# Side-chain swaps in a minibinder against a UBC core domain-containing protein

The target was a UBC core domain-containing protein from Chlorophyta.

Target sequence: MAQATRLSTVAQRRIQSELNEWMRSPPEGCCLESCEPMTSWVVIMQGPEGAGGVRLYSDEVFRVRIDFGEQYPLDPPDVIFLAPAPIHPHIYSNGHICLDILYSGRNGGWSPALTMSKVVLSLRSMLASNTDKRKPPGDAEYCARVGNRSPKLSNWVFEDDKV

Starting binder sequence: SLQERLKEDFPFLMRMAELVKEYKVENMTEEEVLEKFKELVPSNYEVKGVRYVPSIEPDLQFVYIKIETEYGRELTFARLIPKR

The predicted pose of the binder on its target:
Amino acid sequence: MAQATRLSTVAQRRIQSELNEWMRSPPEGCCLESCEPMTSWVVIMQGPEGAGGVRLYSDEVFRVRIDFGEQYPLDPPDVIFLAPAPIHPHIYSNGHICLDILYSGRNGGWSPALTMSKVVLSLRSMLASNTDKRKPPGDAEYCARVGNRSPKLSNWVFEDDKV
Amino acid sequence: SLQERLKEDFPFLMRMAELVKEYKVENMTEEEVLEKFKELVPSNYEVKGVRYVPSIEPDLQFVYIKIETEYGRELTFARLIPKR
């Protein structure tokens, strides 16, 4: 139990630095519900208004769980929506998120320069840009197959998903 | 539902974060901060505890303030302040 929450010195320094920055300049429309222990954050996110008056999420509030690993920031954290997840073509019912900046490896876009403030703003922007409020294809099958495993273990494909 | 309650409480949650940011507590004990914030928050919320926690920046520390909502959810607000 204690070892499951222990972070490297590098990770601890980075997370506390990010928390200091968050407290000085919080992301728009977001606040921290929980940051104790500092290894696991819960962010409350007000659903954004979309461009041109699109209002798919503006009356909703979401919660995002961020679980930092020992090798942060070299490795990305687990980032998932807590239930109920937004209904979105790239967000599964279990809260797993198909967004390239959340994942490393050949197909991912994670960079140690990304902060949780930037990540959370990117999630909010992903909601704001959506015009089609529906679940991903194969949502139920995906959720059943992966269970409670980390979304970082999924084989995401992002190559033509940017458009 | 939890979503509906959080939606109703969200303006207060944002205001509480600003209150913690604005209020200077660096010369108060945890107990003094607790009693002060009990005065500052609306009566439908309960201030559960206050803790000073070291920051990586040596001249600074966090103050954590825990508040419980009417539906039993605890929320933690943090502010970076000078050490006493």
């Amino acid at each position: 139990m204690a070892q499951a929450t222990r972070l490297s010195t590098v990770a601890q320094r980075r997370i506390q630095s990010e928390l200091n920055e968050w407290m000085r300049s919080p992301p728009e429309g977001c606040c921290l519900e929980s940051c104790e222990p500092m290894t696991s954050w819960v962010v409350i996110m007000q659903g954004p208004e979309g461009a041109g008056g699109v209002r798919l999420y503006s009356d909703e509030v979401f919660r995002v769980r961020i679980d930092f690993g020992e090798q942060y920031p070299l490795d990305p954290p687990d980032v998932i929506f807590l239930a109920p997840a937004p209904i979105h073509p790239h967000i599964y019912s279990n809260g797993h998120i198909c967004l390239d900046i959340l994942y490393s490896g050949r197909n991912g876009g994670w960079s140690p320069a990304l902060t949780m403030s930037k990540v959370v703003l990117s999630l909010r922007s992903m909601l704001a840009s959506n015009t089609d409020k529906r679940k991903p294809p194969g949502d139920a099958e995906y959720c059943a197959r992966v269970g409670n495993r980390s979304p970082k273990l999924s084989n995401w494909v992002f190559e033509d998903d940017k458009v | 539902s939890l979503q509906e309650r959080l939606k109703e409480d969200f303006p207060f949650l944002m205001r509480m974060a600003e209150l913690v940011k604005e209020y200077k507590v660096e010369n108060m004990t945890e107990e003094e901060v607790l009693e002060k914030f009990k005065e500052l928050v609306p009566s439908n919320y309960e201030v559960k505890g206050v803790r000073y926690v070291p920051s990586i920046e040596p001249d600074l520390q966090f103050v954590y303030i825990k508040i419980e909502t009417e539906y039993g959810r605890e929320l933690t607000f943090a502010r970076l302040i000078p050490k006493r």

All structures and outcomes described here were computed predictions, and none was measured experimentally.

## Helix 1 and the face opposite the target helix

The swap p.Gln3Tyr, in helix 1 of the binder, was inferior by the score to the starting design, which remained the template for further variants. Gln3 had hydrogen-bonded to the backbone of target Val61. The tyrosine variant could not be placed reliably, so the loss of that bond was only a possible explanation.

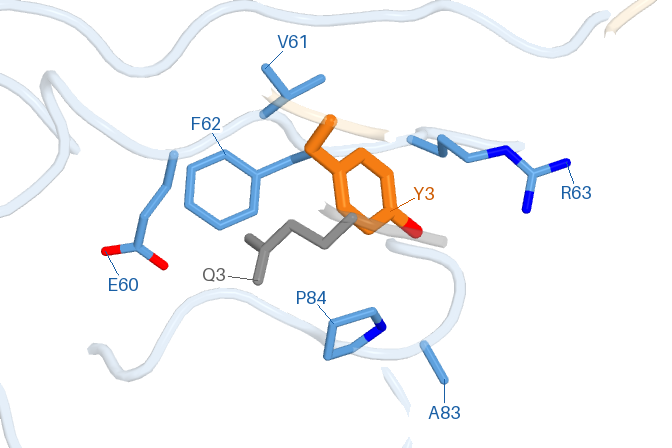
The p.Gln3Tyr swap, with the old side chain in gray, the new one in orange and target residues, including Glu60, Val61 and Arg63, in blue. Here and below, any dashes link polar atoms that lie close in one sampled model; the text goes by what most predictions agree on, which may be fewer bonds.

In strand 2, p.Phe62Tyr proved far superior and became the template. Phenylalanine had rested against Gln16 and Leu19 of the target helix. Tyrosine contacted target Leu19, Asn20, Met23 and Met38 and formed a hydrogen bond to Asn20, while binder Leu80 also reached Met23. A ring tipped with a hydroxyl appeared well suited to this patch, where nonpolar side chains lay beside an amide.

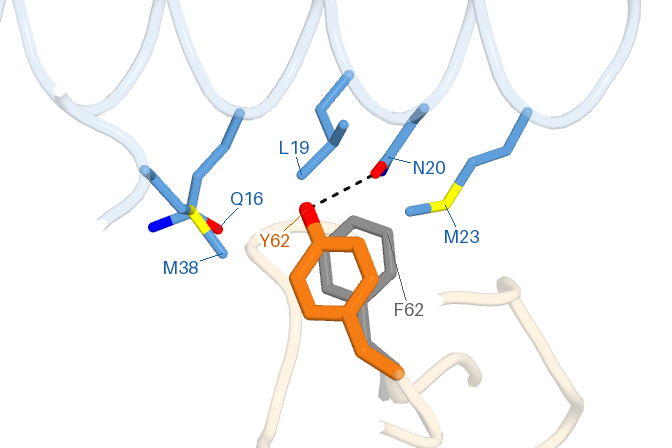
The p.Phe62Tyr swap beside target Gln16, Leu19, Asn20, Met23 and Met38.

The strand 3 variant p.Leu80Thr was far inferior by the score. Leucine had covered target Asn20 and Met23, whereas the shorter, more polar threonine only grazed Asn20. New hydrogen bonds from binder Ser55 and Glu57 to the target helix apparently did not make up for the lost packing.

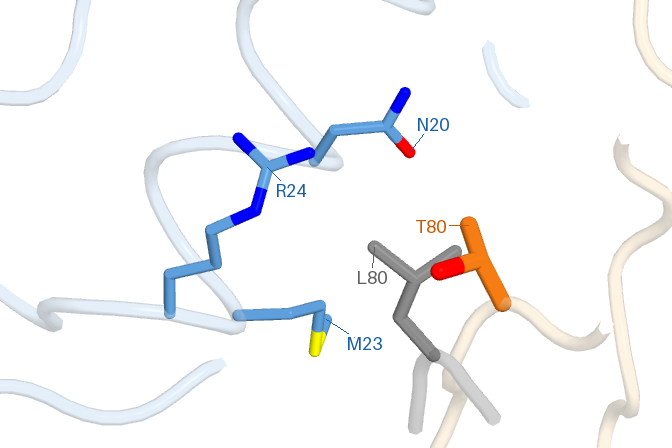
The p.Leu80Thr swap with target Asn20, Met23 and Arg24.

## The strand pairing and its flanks

Also in strand 3, p.Thr76Asn was superior by a large margin and was carried forward. Both residues made a backbone-to-backbone hydrogen bond with target Glu33, pairing a binder strand with a target strand. Asparagine added contact with target Ser34. Its longer polar side chain may have fitted this strand edge more closely, although the visible change was small for so large a gain.

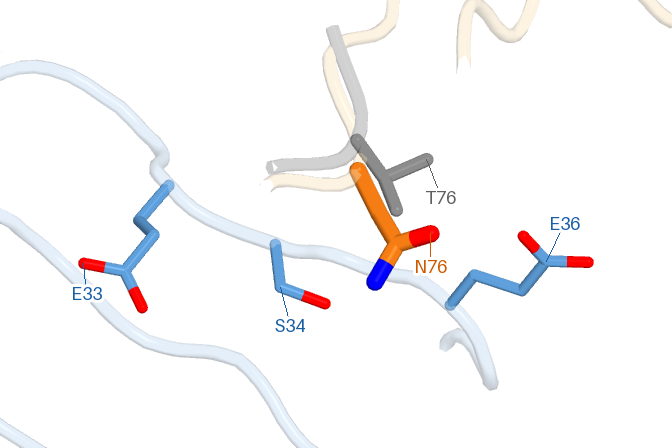
The p.Thr76Asn swap alongside target Glu33, Ser34 and Glu36.

Near the start of helix 1, p.Leu2Ile left the score essentially unchanged and was not adopted. Either isomer lay against target Pro84, suggesting that this nonpolar contact was insensitive to where the side chain branched.

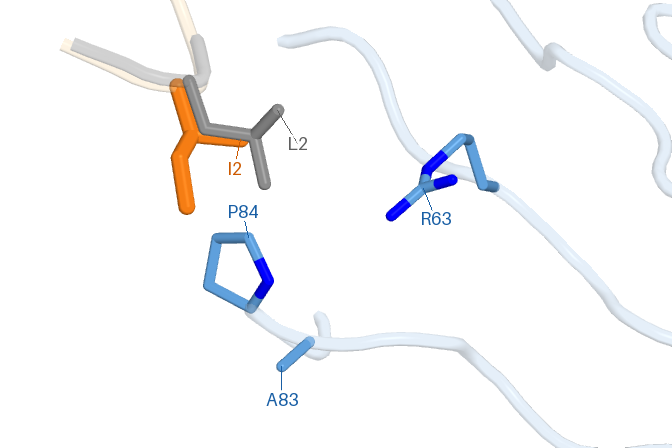
The p.Leu2Ile swap near target Arg63, Ala83 and Pro84.

The strand 2 swap p.Tyr64Phe gave a superior variant, which replaced the template. Tyrosine had contacted target Glu36; phenylalanine kept that contact and added Cys35 and Met38. Removing the hydroxyl probably allowed the ring to settle against these sulfur-containing, largely nonpolar residues.

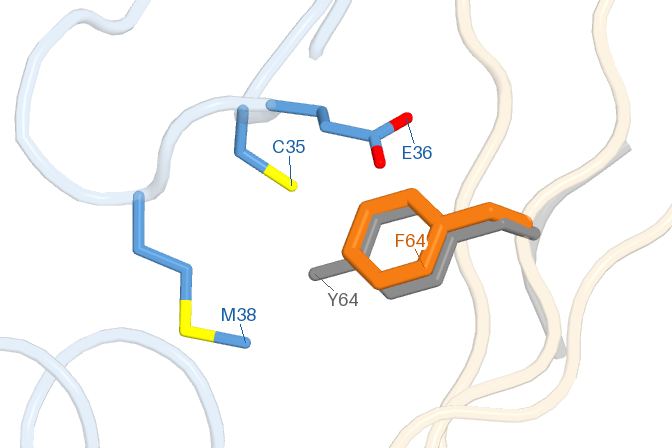
The p.Tyr64Phe swap with target Cys35, Glu36 and Met38.

The same chemical change two residues away, p.Tyr62Phe, was inferior by the score, and Tyr62 was retained. The ring still met target Leu19, Met23 and Met38, but the hydrogen bonds that tyrosine made to Gln16 and Asn20 in this template disappeared. This reversal supported the inference that a hydroxyl was useful where the target offered it polar partners.

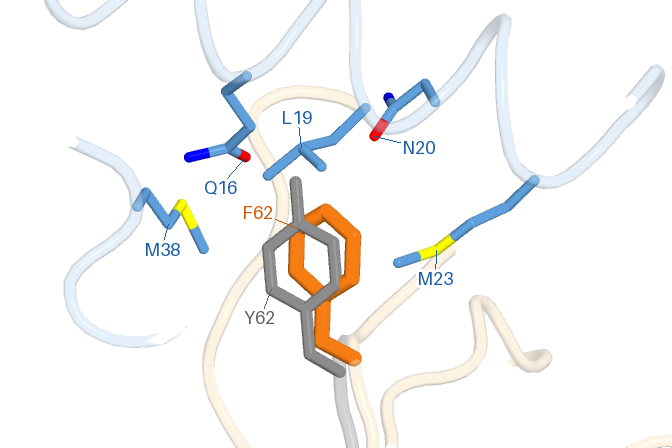
The p.Tyr62Phe swap among target Gln16, Leu19, Asn20, Met23 and Met38.

## Side chains facing the target sheet and helix

With p.Arg73Asn in strand 3, the variant was about level with the template, which stayed as it was. Arginine had formed a salt bridge with target Glu33 while lying near the positive charge of target Arg63. Asparagine made no persistent contact, so an attraction and a repulsion may have been removed together at little net cost.

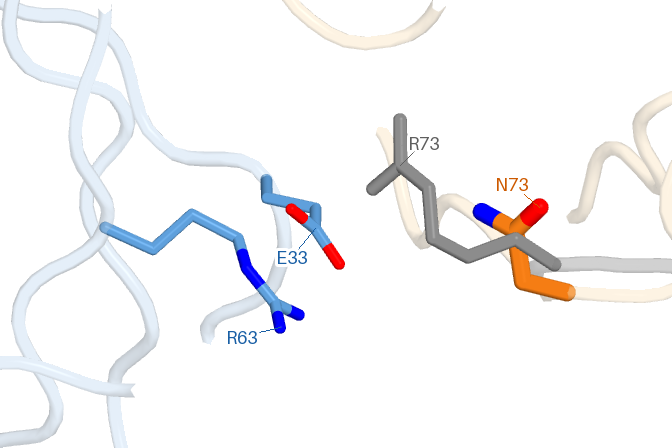
The p.Arg73Asn swap with target Glu33 and Arg63.

Further along the strand, p.Leu75Tyr was far inferior. Tyrosine preserved leucine's contact with target Glu33 and added Ile44, but other contacts shifted: binder Asn76 left target Ser34 and bonded to Glu36, and binder Glu57 lost its hydrogen bond to target Asn20. The bulky ring may have disturbed the seating of the binder.

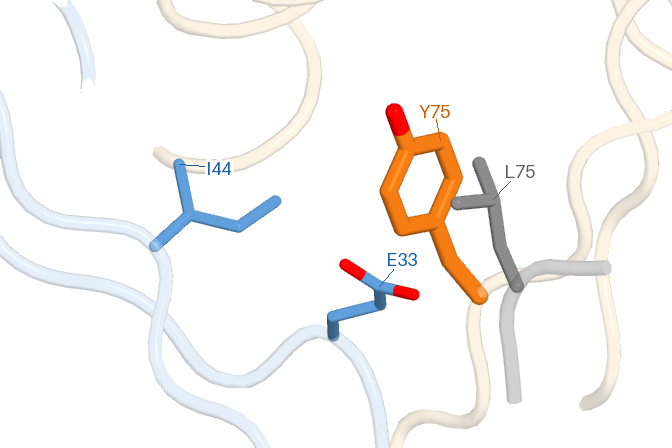
The p.Leu75Tyr swap beside target Glu33 and Ile44.

By the score, the helix 1 variant p.Gln3Phe was far inferior to the template. Glutamine had lain against target Glu60 and Val61 and bonded to the Val61 backbone, which a phenylalanine side chain cannot do. As with tyrosine, the modelled placement was uncertain. Both results suggested a preference for a slender amide over a ring.

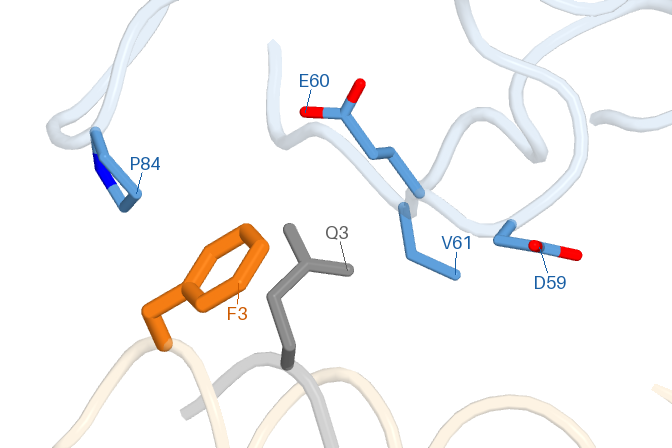
The p.Gln3Phe swap near target Asp59, Glu60, Val61 and Pro84.

Back in strand 2, p.Tyr62Asn was likewise inferior by a large margin. Asparagine kept a hydrogen bond to target Gln16 but gave up the bond to Asn20 and the packing against Leu19, Asn20, Met23 and Met38. Binder Ile56 also lost its hold on target Gln16 and Ser17. Polarity alone seemed insufficient without the reach and surface of the ring.

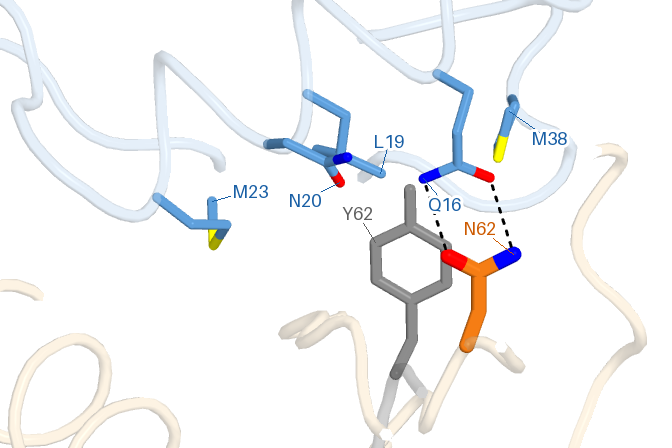
The p.Tyr62Asn swap with target Gln16, Leu19, Asn20, Met23 and Met38.

The strand 3 swap p.Leu75Phe produced a far inferior variant. Like tyrosine, phenylalanine reached target Ile44 as well as Glu33, and binder Glu57 again lost its bond to target Asn20. Binder Phe10 also moved off target Gly29 and Cys30. Because both rings fared poorly, aromatic bulk was a likelier cause than the hydroxyl.

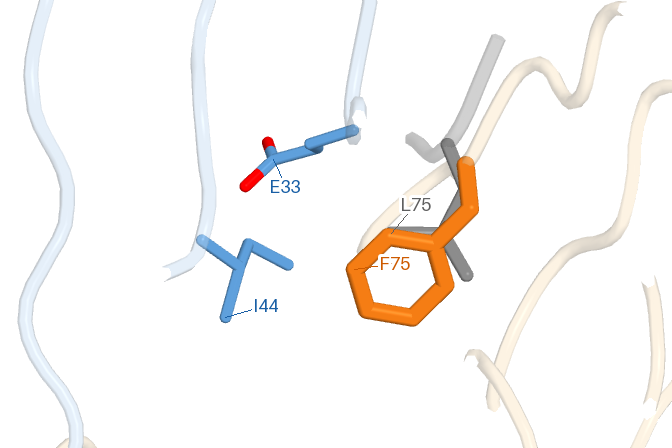
The p.Leu75Phe swap beside target Glu33 and Ile44.

## Along strand 3

The variant p.Asn76Asp was inferior by the score, so Asn76 stayed. Aspartate preserved the pairing with target Glu33 and the contact with Ser34, and even added hydrogen bonds to the backbone of Cys35 and Glu36. Placing a negative charge near Glu33 and Glu36 may have outweighed those bonds. Binder Glu57 also exchanged target Asn20 and Arg24 for Arg13, so the cause need not have been local.

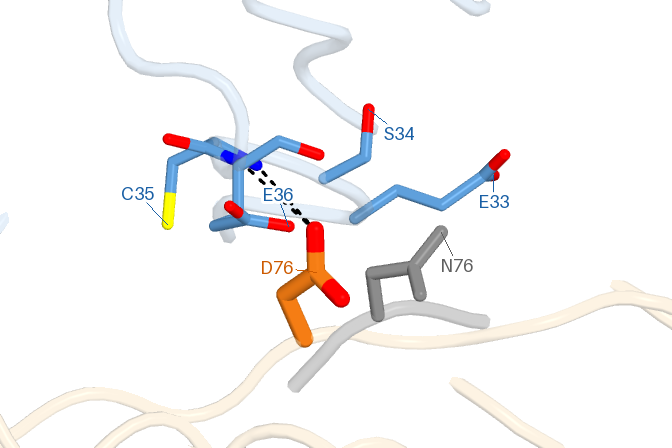
The p.Asn76Asp swap alongside target Glu33, Ser34, Cys35 and Glu36.

A superior score followed p.Arg79Gln, and the swap entered the template. Arginine had hydrogen-bonded to the backbone of target Met23, which glutamine scarcely reached. Elsewhere, binder Leu6 gained contact with target Ile44, and binder Arg51 lost its salt bridge to target Glu36. These contacts did not clearly explain the improvement.

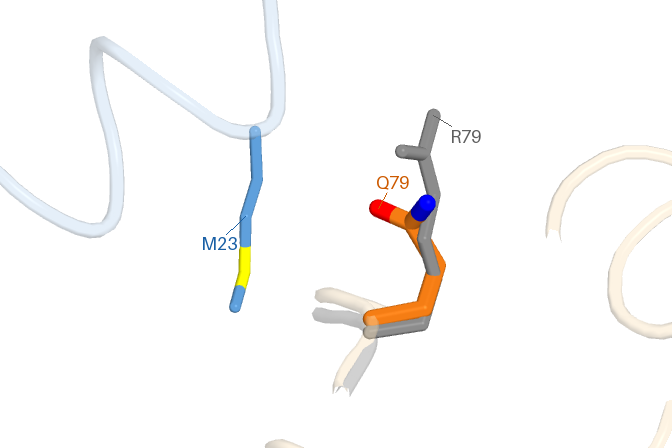
The p.Arg79Gln swap next to target Met23.

The swap p.Glu74Tyr was neither superior nor inferior and was not kept. Both side chains made only glancing contact with target Glu33, consistent with a position that contributed little to the interface. The salt bridge between binder Arg51 and target Glu36 returned without evident benefit.

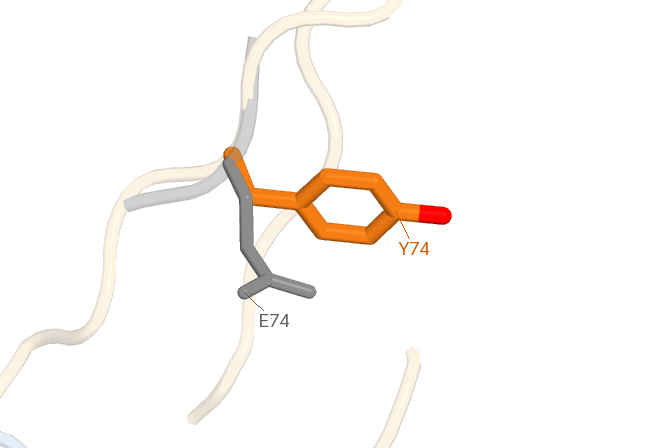
The p.Glu74Tyr swap, with no target residue near enough to be drawn.

For p.Ala78Gly, the score was comparable to that of the template, and alanine was retained. Both residues only brushed target Met23 and Cys35, so the methyl group seemed dispensable. Among the accompanying shifts, binder Asn76 gained a backbone hydrogen bond with target Cys35, while binder Leu6 lost contact with target Ile44.

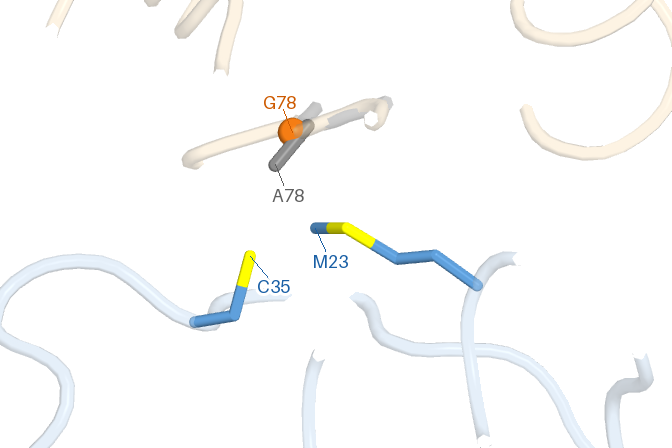
The p.Ala78Gly swap with target Met23 and Cys35.

## The interface as a whole

The best design was p.Phe62Tyr + p.Tyr64Phe + p.Thr76Asn + p.Arg79Gln. It was far superior to the starting design by the score, and its interface was predicted with confidence.

Final binder sequence: SLQERLKEDFPFLMRMAELVKEYKVENMTEEEVLEKFKELVPSNYEVKGVRYVPSIEPDLQYVFIKIETEYGRELNFAQLIPKR

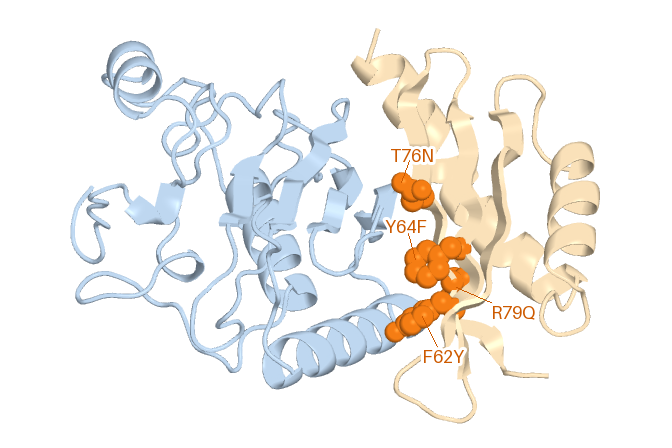
The final complex, with the target in pale blue, the binder in pale orange and the side chains that differ from the start as orange spheres.

Against the target helix, the predictions favored nonpolar surface combined with a well-placed polar group. Binder position 62 was best served by tyrosine, whose ring covered target Leu19, Met23 and Met38 and whose hydroxyl could bond to Asn20. Beside it, position 64 favored phenylalanine over tyrosine, and position 80 favored leucine over threonine. Binder Ile56 and Glu57 added loop contacts with this helix but were never varied.

Along the target strand at Glu33 and Ser34, the predictions favored backbone pairing with a neutral asparagine at binder position 76, next to leucine at 75. Glutamine was preferred to arginine at 79, for reasons that remained unclear. In helix 1, Gln3 was favored for the contact with the target Val61 backbone, while the untested binder residues Leu6, Lys7, Phe10 and Leu13 covered the target sheet and adjoining loops. Binder positions 2, 73, 74 and 78 each tolerated the one swap tried.

The changes to avoid, according to the predictions, were aromatic rings at binder positions 3 and 75, a negative charge at 76, a short polar residue at 80, and removal of either the ring or the hydroxyl at 62. Extra local contacts were an unreliable guide, since inferior variants at 75 and 76 gained them while contacts elsewhere rearranged.